# Shaping a nanobody against an archaeal IMP dehydrogenase

The target was inosine-5'-monophosphate dehydrogenase from Methanosarcinales, an enzyme of guanine nucleotide synthesis. The sequence used here may cover only one domain of it.

Target sequence: MTRGVITVPMDIPVKEVAYLMANQHVSGIAVIDHTGEIVGVISEMDMLKTVKDESLLDKPVESIMNYYVQSVKPTTSLKVAAEMMMEHGFHRLIVLSESGVGASNRPIGILSASDIVKIISQAY

Starting nanobody: QVQLVETGGGLVQAGGSLRLSCVASGGTFSIVSTGWFRQAPGKERDFVAGISNSYDRTYYQDSVKGRFTISRDNAKNTVYLQMNSLKPEDTAVYYCKAFVRDDGDNIRIYPVWGRGTLVTVSS

A model of the two together, with the target as the first chain:
């Protein structure tokens, strides 16, 4: 599981996300609205849209992000997370903090299929 | 499908006040957040104010901070924008935007826009 999460505002240009991904060595970034709510996820695969249409580089990240935001709890097992990814074709899950009473759920991480593969590789 | 309808626009003199309403309707839905945007003549659509449902947090563009207040009435599925101390520069079409979650068999967040309501502030 990837610790911490990089977030970007939904209205920054796509080109800034490309810079961030390359410089921070991350392949998936959570997208937030102005109030801090998670509204999407953007991945390296989503960035490939700019190869077909370079004008997207100057557009807000919201214009190309993935609106399917699947989340899990920190206590969710890797087996369950992998099953969710395989069943629904998701490559990333947002890890949300669990609230006790009235507290908001906050993004604390992103779990990717590649993170699971890294864990598998370390077990062998 | 979820629809957003804005009301409360109109003509007001500088220094005056208006309250915009954004009513969400249409089926079963959860709202993640709601924001107000505006588009002045010849300009791009700009963020004005937003309110989250999870955190009950508000956020304001600097130019309206202290003059505008966003609030929510969950019983009425309505978000309000109270606009005080209006200036001619506030003249624009005001749009409501919400991020909505379908909690059925797929966790999908998607944006919904209203049709807009015109606010004209005369000097």
């Amino acid at each position: 599981m990837t610790r911490g999460v990089i977030t970007v505002p939904m209205d920054i240009p796509v080109k800034e996300v490309a810079y961030l991904m390359a410089n921070q060595h991350v392949s998936g970034i959570a997208v937030i609205d102005h109030t801090g709510e998670i509204v999407g996820v953007i991945s390296e695969m989503d960035m490939l849209k700019t190869v077909k249409d370079e004008s997207l580089l100057d557009k807000p990240v919201e214009s190309i992000m993935n609106y399917y935001v699947q989340s899990v709890k920190p206590t969710t097992s890797l087996k369950v997370a992998a099953e969710m990814m395989m069943e629904h074709g998701f490559h990333r899950l947002i890890v949300l903090s669990e609230s006790g009473v009235g507290a908001s759920n906050r993004p604390i991480g992103i779990l990717s299929a590649s993170d699971i593969v890294k864990i598998i590789s370390q077990a062998y | 499908q979820v629809q957003l309808v804005e009301t409360g626009g109109g003509l007001v003199q500088a220094g005056g006040s208006l309250r915009l309403s954004c009513v969400a309707s249409g089926g079963t839905f959860s709202i993640v957040s709601t924001g107000w945007f505006r588009q002045a003549p010849g300009k791009e659509r700009d963020f004005v104010a937003g309110i989250s449902n999870s955190y009950d947090r508000t956020y304001y563009q600097d130019s309206v901070k202290g003059r505008f207040t966003i609030s929510r009435d969950n019983a009425k599925n309505t978000v309000y924008l109270q606009m005080n101390s209006l200036k001619p520069e506030d003249t624009a079409v005001y749009y409501c935007k919400a991020f909505v979650r379908d909690d059925g068999d797929n966790i999908r967040i998607y944006p919904v826009w209203g049709r807009g309501t015109l606010v004209t502030v005369s000097s």

Residues are numbered sequentially along each chain, with no antibody numbering scheme. The site on the target took in a loop from Asp33 to Ile38, a stretch from Tyr67 that continued into a strand, and the surface around them. The nanobody faced the loop mainly with CDR1 and CDR2, and the strand with CDR3.

All structures and outcomes here were computed, and none was measured in an experiment. Each round made one or two swaps in the baseline, the best design up to that point.

## CDR3 beside Tyr67 and Tyr68, and the CDR2 face

Round 1 changed the nanobody's arginine 108 to histidine, and the variant ranked far lower. Arg108 had rested against the target's Tyr68, whereas the variant could not be docked with confidence. A short, rigid imidazole may have followed the tyrosine's surface less well than a flexible chain. The starting design remained the baseline.

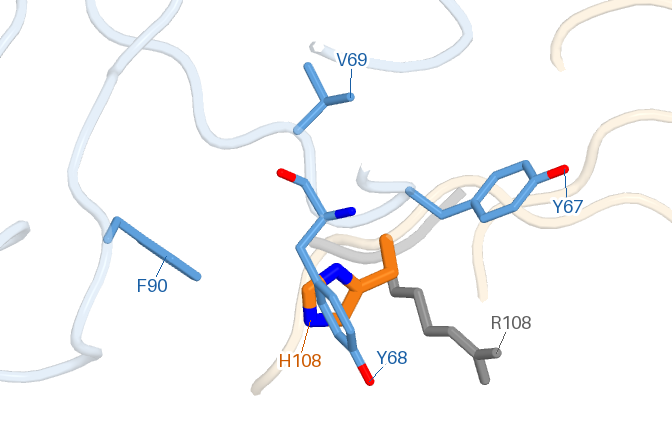
Arginine 108 to histidine, overlaid on the earlier pose, with the old side chain in gray, the new one in orange and the target's Tyr67, Tyr68, Val69 and Phe90 in blue. Only one of the repeated predictions is pictured each time, with dashes for its possible hydrogen bonds; only those that persist from model to model count as bonds in the text.

In round 2, proline 111 to phenylalanine cut predicted affinity sharply and was dropped. The proline had sat against the target's Tyr67, and no reliable complex emerged without it. Phenylalanine is much larger and lacks proline's restraint on the backbone, so either crowding or a looser CDR3 could have been responsible.

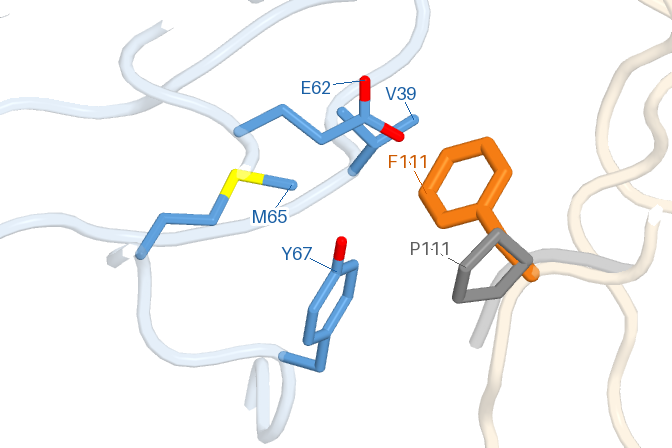
Proline 111 to phenylalanine, overlaid on the earlier pose, near the target's Val39, Glu62, Met65 and Tyr67.

Round 3 paired serine 52 to methionine with tyrosine 59 to lysine, and the pair ranked far below the baseline. Ser52 had lain against the target's Glu37, and Tyr59 against its His34. The variant's placement was too uncertain to show whether the added bulk or the lost ring mattered more. Neither swap was kept.

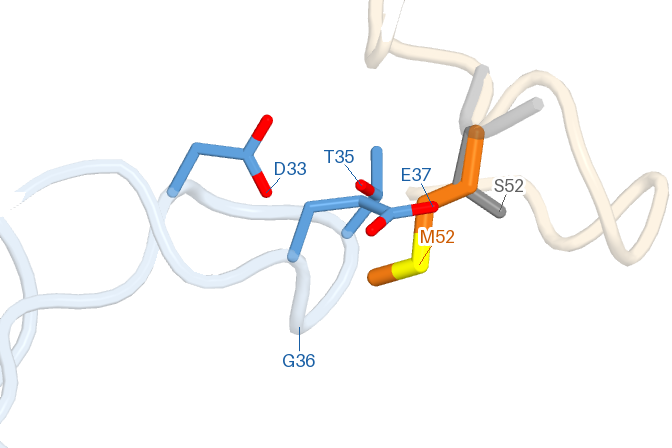
Serine 52 to methionine, overlaid on the earlier pose, beside the target's Asp33, Thr35, Gly36 and Glu37.

## The strand edge and CDR1

Isoleucine 107 to valine, in round 4, left predicted affinity about level. Both residues touched the target's Gln70, and the valine variant also formed a backbone hydrogen bond with its Val69. The two side chains are β-branched and suit an extended backbone, which may explain the tolerance. With no clear gain, Ile107 stayed.

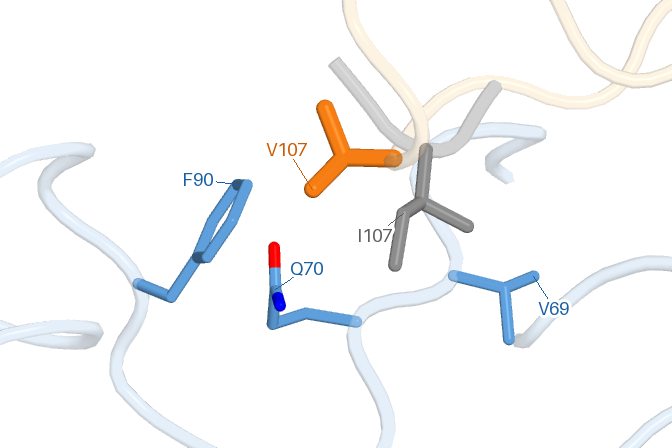
Isoleucine 107 to valine, with the target's Val69, Gln70 and Phe90.

Round 5 swapped isoleucine 109 to leucine and tyrosine 110 to isoleucine, and the design ranked much lower. Ile109 had nestled against the target's Val39 and Val69 while its backbone hydrogen-bonded to Tyr67. The nanobody's Tyr110 had only grazed Tyr67. The variant found no dependable fit and was discarded. Altered branching at 109 could have disturbed the backbone pairing, but its effect could not be separated from that of the lost ring.

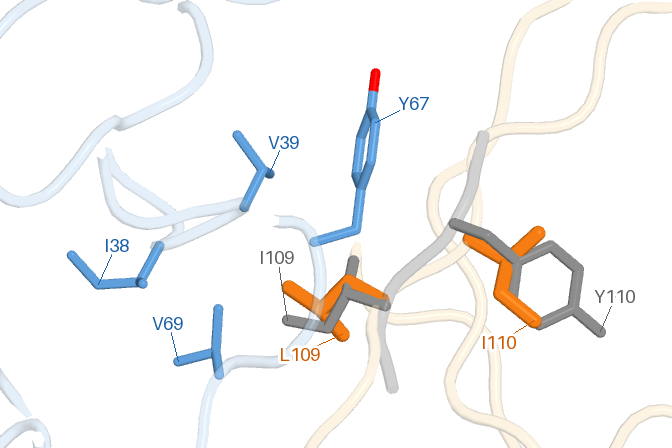
Isoleucine 109 to leucine and tyrosine 110 to isoleucine, overlaid on the earlier pose, by the target's Ile38, Val39, Tyr67 and Val69.

Round 6 combined valine 32 to histidine with phenylalanine 99 to leucine, and predicted affinity fell steeply. Val32 had touched the target's Glu37, while Phe99 had covered the hydrophobic Met10 and Val39. The new complex was too uncertain to read. Leucine offers less surface for such a patch and histidine is bulkier and more polar than valine, so either could have hurt. Both were set aside.

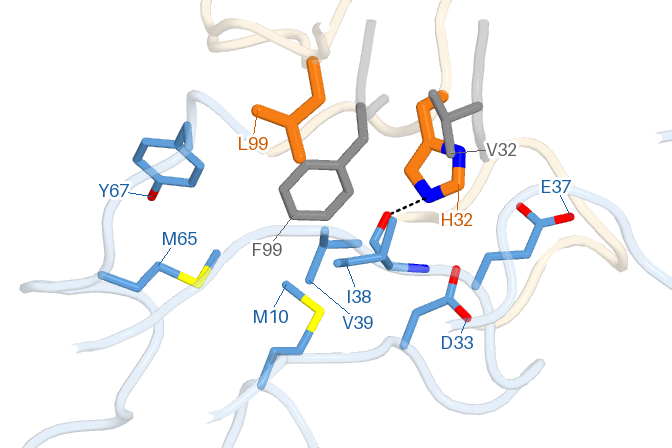
Phenylalanine 99 to leucine and valine 32 to histidine, among target residues including Met10, Glu37, Val39 and Tyr67.

Serine 33 to arginine and isoleucine 109 to methionine came together in round 7, ranked far lower and were rejected. The nanobody's Ser33 had hydrogen-bonded to the target's Asp33 and touched Glu37, and Ile109 had met Val39 and Val69. No trustworthy arrangement replaced those contacts. Arginine would seem to complement the acidic loop, but it may have been too long, or the unbranched methionine may have fitted poorly.

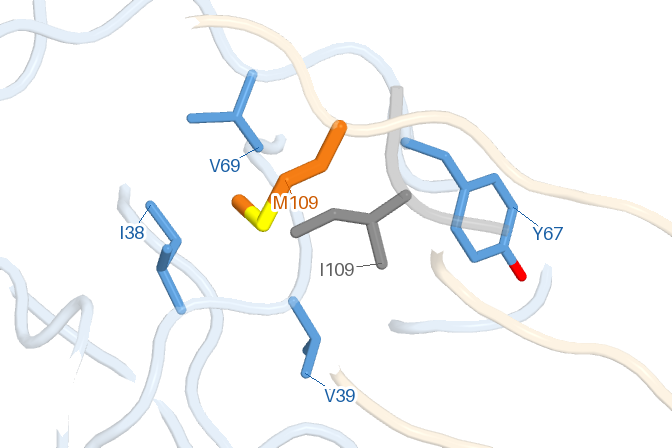
Isoleucine 109 to methionine, facing the target's Ile38, Val39, Tyr67 and Val69.

Round 8 tried valine 32 to isoleucine, which ranked about the same as the baseline. Isoleucine leaned on the target's Glu37 just as valine had. Its extra carbon apparently fitted without finding a new partner, and Val32 was retained.

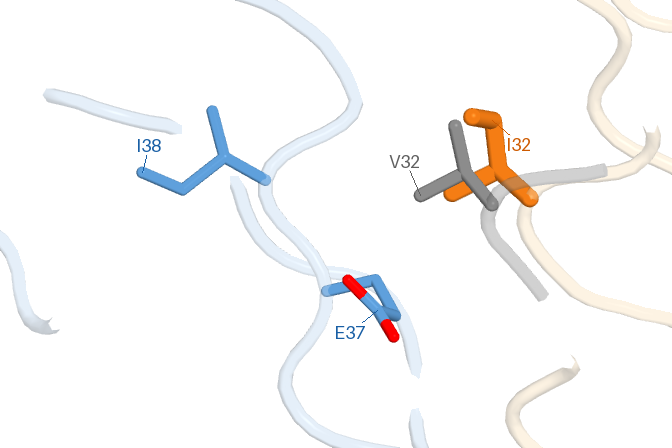
Valine 32 to isoleucine, next to the target's Glu37 and Ile38.

## Positions 105 to 108 and the CDR1 contacts

With asparagine 106 to valine in round 9, predicted affinity increased, and this variant became the baseline. Asn106 had touched the target's Tyr68. In a shifted pose, Val106 met Gln70, Met84, His88 and Phe90 instead. A small nonpolar side chain plausibly suited that largely hydrophobic patch better than an amide.

The shift reached across the interface. The nanobody's Val32 and Arg101 picked up the target's Asn105, the arginine through a hydrogen bond, and Phe99 traded Met10 for Tyr67. Framework residue Phe47 left the target's His34, and Lys97 lost its salt bridge with Glu62. The gain therefore probably reflected the whole new arrangement.

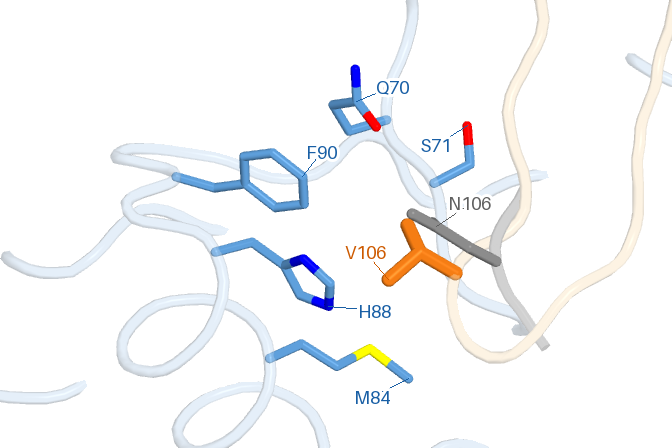
Asparagine 106 to valine, with the old binder overlaid on the new pose, near the target's Gln70, Met84, His88 and Phe90.

Round 10 changed the nanobody's aspartate 105 to glutamate, and the result ranked far lower. Aspartate had hydrogen-bonded to the target's His88 while sitting close to the like-charged Glu87. Glutamate lost the bond and kept the unfavorable neighbor, a likely cost in this background. Elsewhere, Phe47 regained the target's His34 and Pro111 lost touch with Tyr68. Asp105 stayed in the baseline.

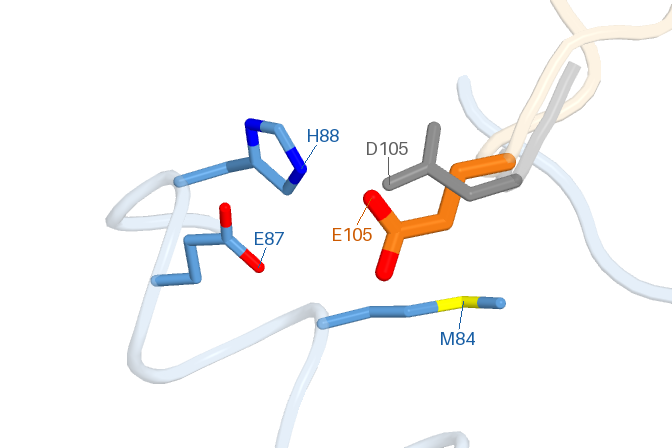
Aspartate 105 to glutamate, beside the target's Met84, Glu87 and His88.

Serine 33 to threonine ranked higher in round 11 and was carried forward. Threonine preserved the hydrogen bond to the target's Asp33 and the contact with Glu37, and it also fitted snugly against Asp33. Keeping the hydroxyl while adding a methyl group seems to have filled a little spare room.

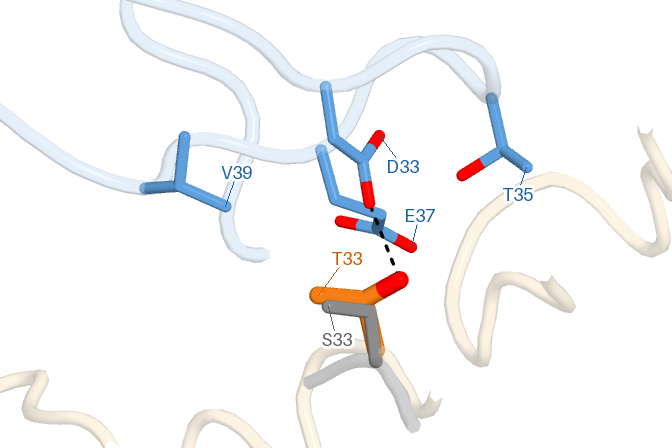
Serine 33 to threonine, with the target's Asp33, Thr35, Glu37 and Val39.

Round 12 joined aspartate 105 to glutamate with arginine 108 to leucine. Predicted affinity rose, and both swaps entered the baseline. Glu105 again lost the bond to the target's His88 and stayed near Glu87. At 108, arginine's hydrogen bond to the target's Gln70 gave way to leucine lying against Tyr68.

Since glutamate alone had fared badly, a good hydrophobic fit between leucine and the tyrosine ring was a tempting explanation. However, leucine was never tried alone and Thr33 had arrived in the meantime, so the gain could be assigned only to the pair.

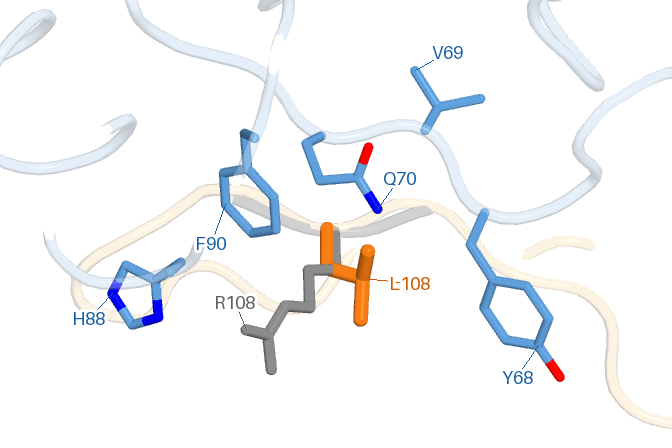
Arginine 108 to leucine, by the target's Tyr68, Val69, Gln70, His88 and Phe90.

In round 13, valine 32 to alanine together with valine 106 to tyrosine ranked far lower, and neither was adopted. Alanine hardly reached the target's Glu37 and Asn105, which valine had contacted. Tyr106 kept Gln70, Met84 and Phe90 and added His88, which the nanobody's Glu105 now touched too.

At the target's acidic loop, the nanobody's Thr33 gave up its close fit against Asp33 and Glu37 while gaining a hydrogen bond to Glu37, and Ser52 moved from Glu37 to Thr35. A gap at 32, bulk at 106 or both may have unsettled the interface.

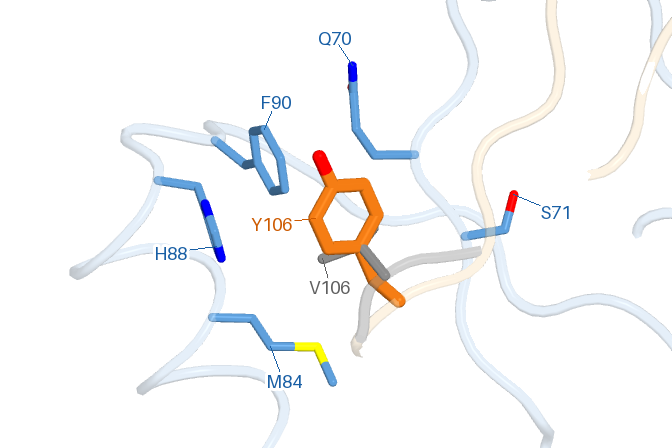
Valine 106 to tyrosine, against the target's Gln70, Ser71, Met84, His88 and Phe90.

## The flanks at His34 and Tyr67

Tyrosine 59 to leucine, in round 14, brought a large decrease in predicted affinity and was not kept. Tyr59 had lain against the target's His34, and the leucine variant had no convincing placement. Together with round 3, this suggested that the histidine was best met by a flat aromatic ring.

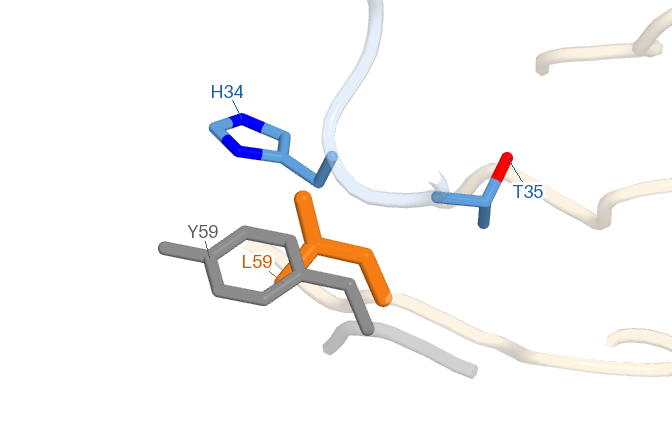
Tyrosine 59 to leucine, near the target's His34 and Thr35.

Round 15 swapped lysine 97 to isoleucine, and the design ranked far below the baseline, which stood. Lys97 had only brushed the target's Tyr67, its salt bridge having gone in round 9, yet the variant could not be positioned reliably. The contacts did not explain this, although a residue at the base of CDR3 might help to shape the loop.

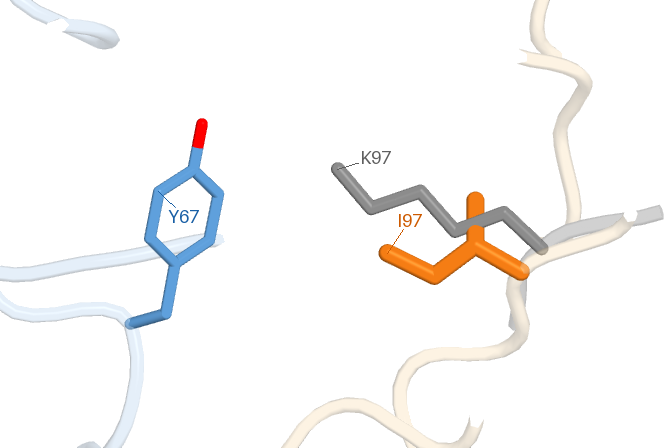
Lysine 97 to isoleucine, alongside the target's Tyr67.

## What this target wants

The best design came from round 12 and carried Thr33, Glu105, Val106 and Leu108. It ranked far higher than the start, and its interface was predicted with confidence.

Final nanobody: QVQLVETGGGLVQAGGSLRLSCVASGGTFSIVTTGWFRQAPGKERDFVAGISNSYDRTYYQDSVKGRFTISRDNAKNTVYLQMNSLKPEDTAVYYCKAFVRDDGEVILIYPVWGRGTLVTVSS

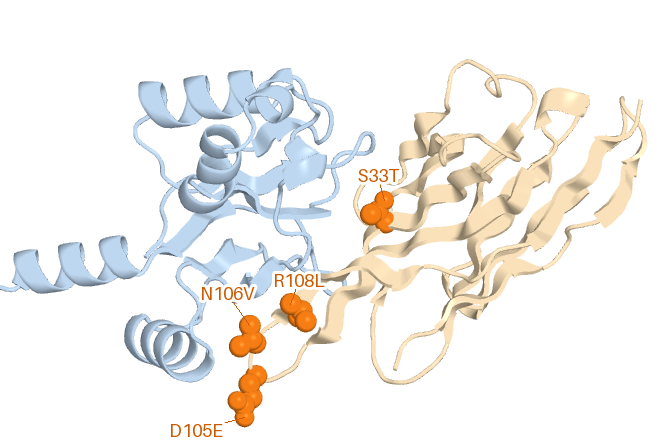
The whole final complex, with the target in pale blue, the nanobody in pale orange and the side chains that differ from the start as orange spheres.

The predictions favored a CDR3 running along the target's strand. In the final model, the backbones of the nanobody's Ile107 and Ile109 paired with the target's Ser71 and Val69, and both positions appeared suited to β-branched residues. Around them sat nonpolar side chains: a compact valine at 106 against the target's Met84 and Phe90, Leu108 and Tyr110 against Tyr68, Pro111 against Tyr67, and Phe99 against Val39 and Tyr67.

At the target's acidic loop, the predictions favored small hydrogen-bonding residues, with threonine at 33 for Asp33 and serines at 52 and 54 for Glu37. Valine or isoleucine served at 32, and tyrosine at 59 met the target's His34.

The predictions argued against histidine at 108, phenylalanine at 111, leucine at 59 and isoleucine at 97. Bulky residues at 33, 52 and 106 also call for caution, though each was tried only alongside another swap. Glutamate at 105, close to the target's Glu87, was favored only in the design that also had Thr33 and Leu108, so it should not be copied on its own.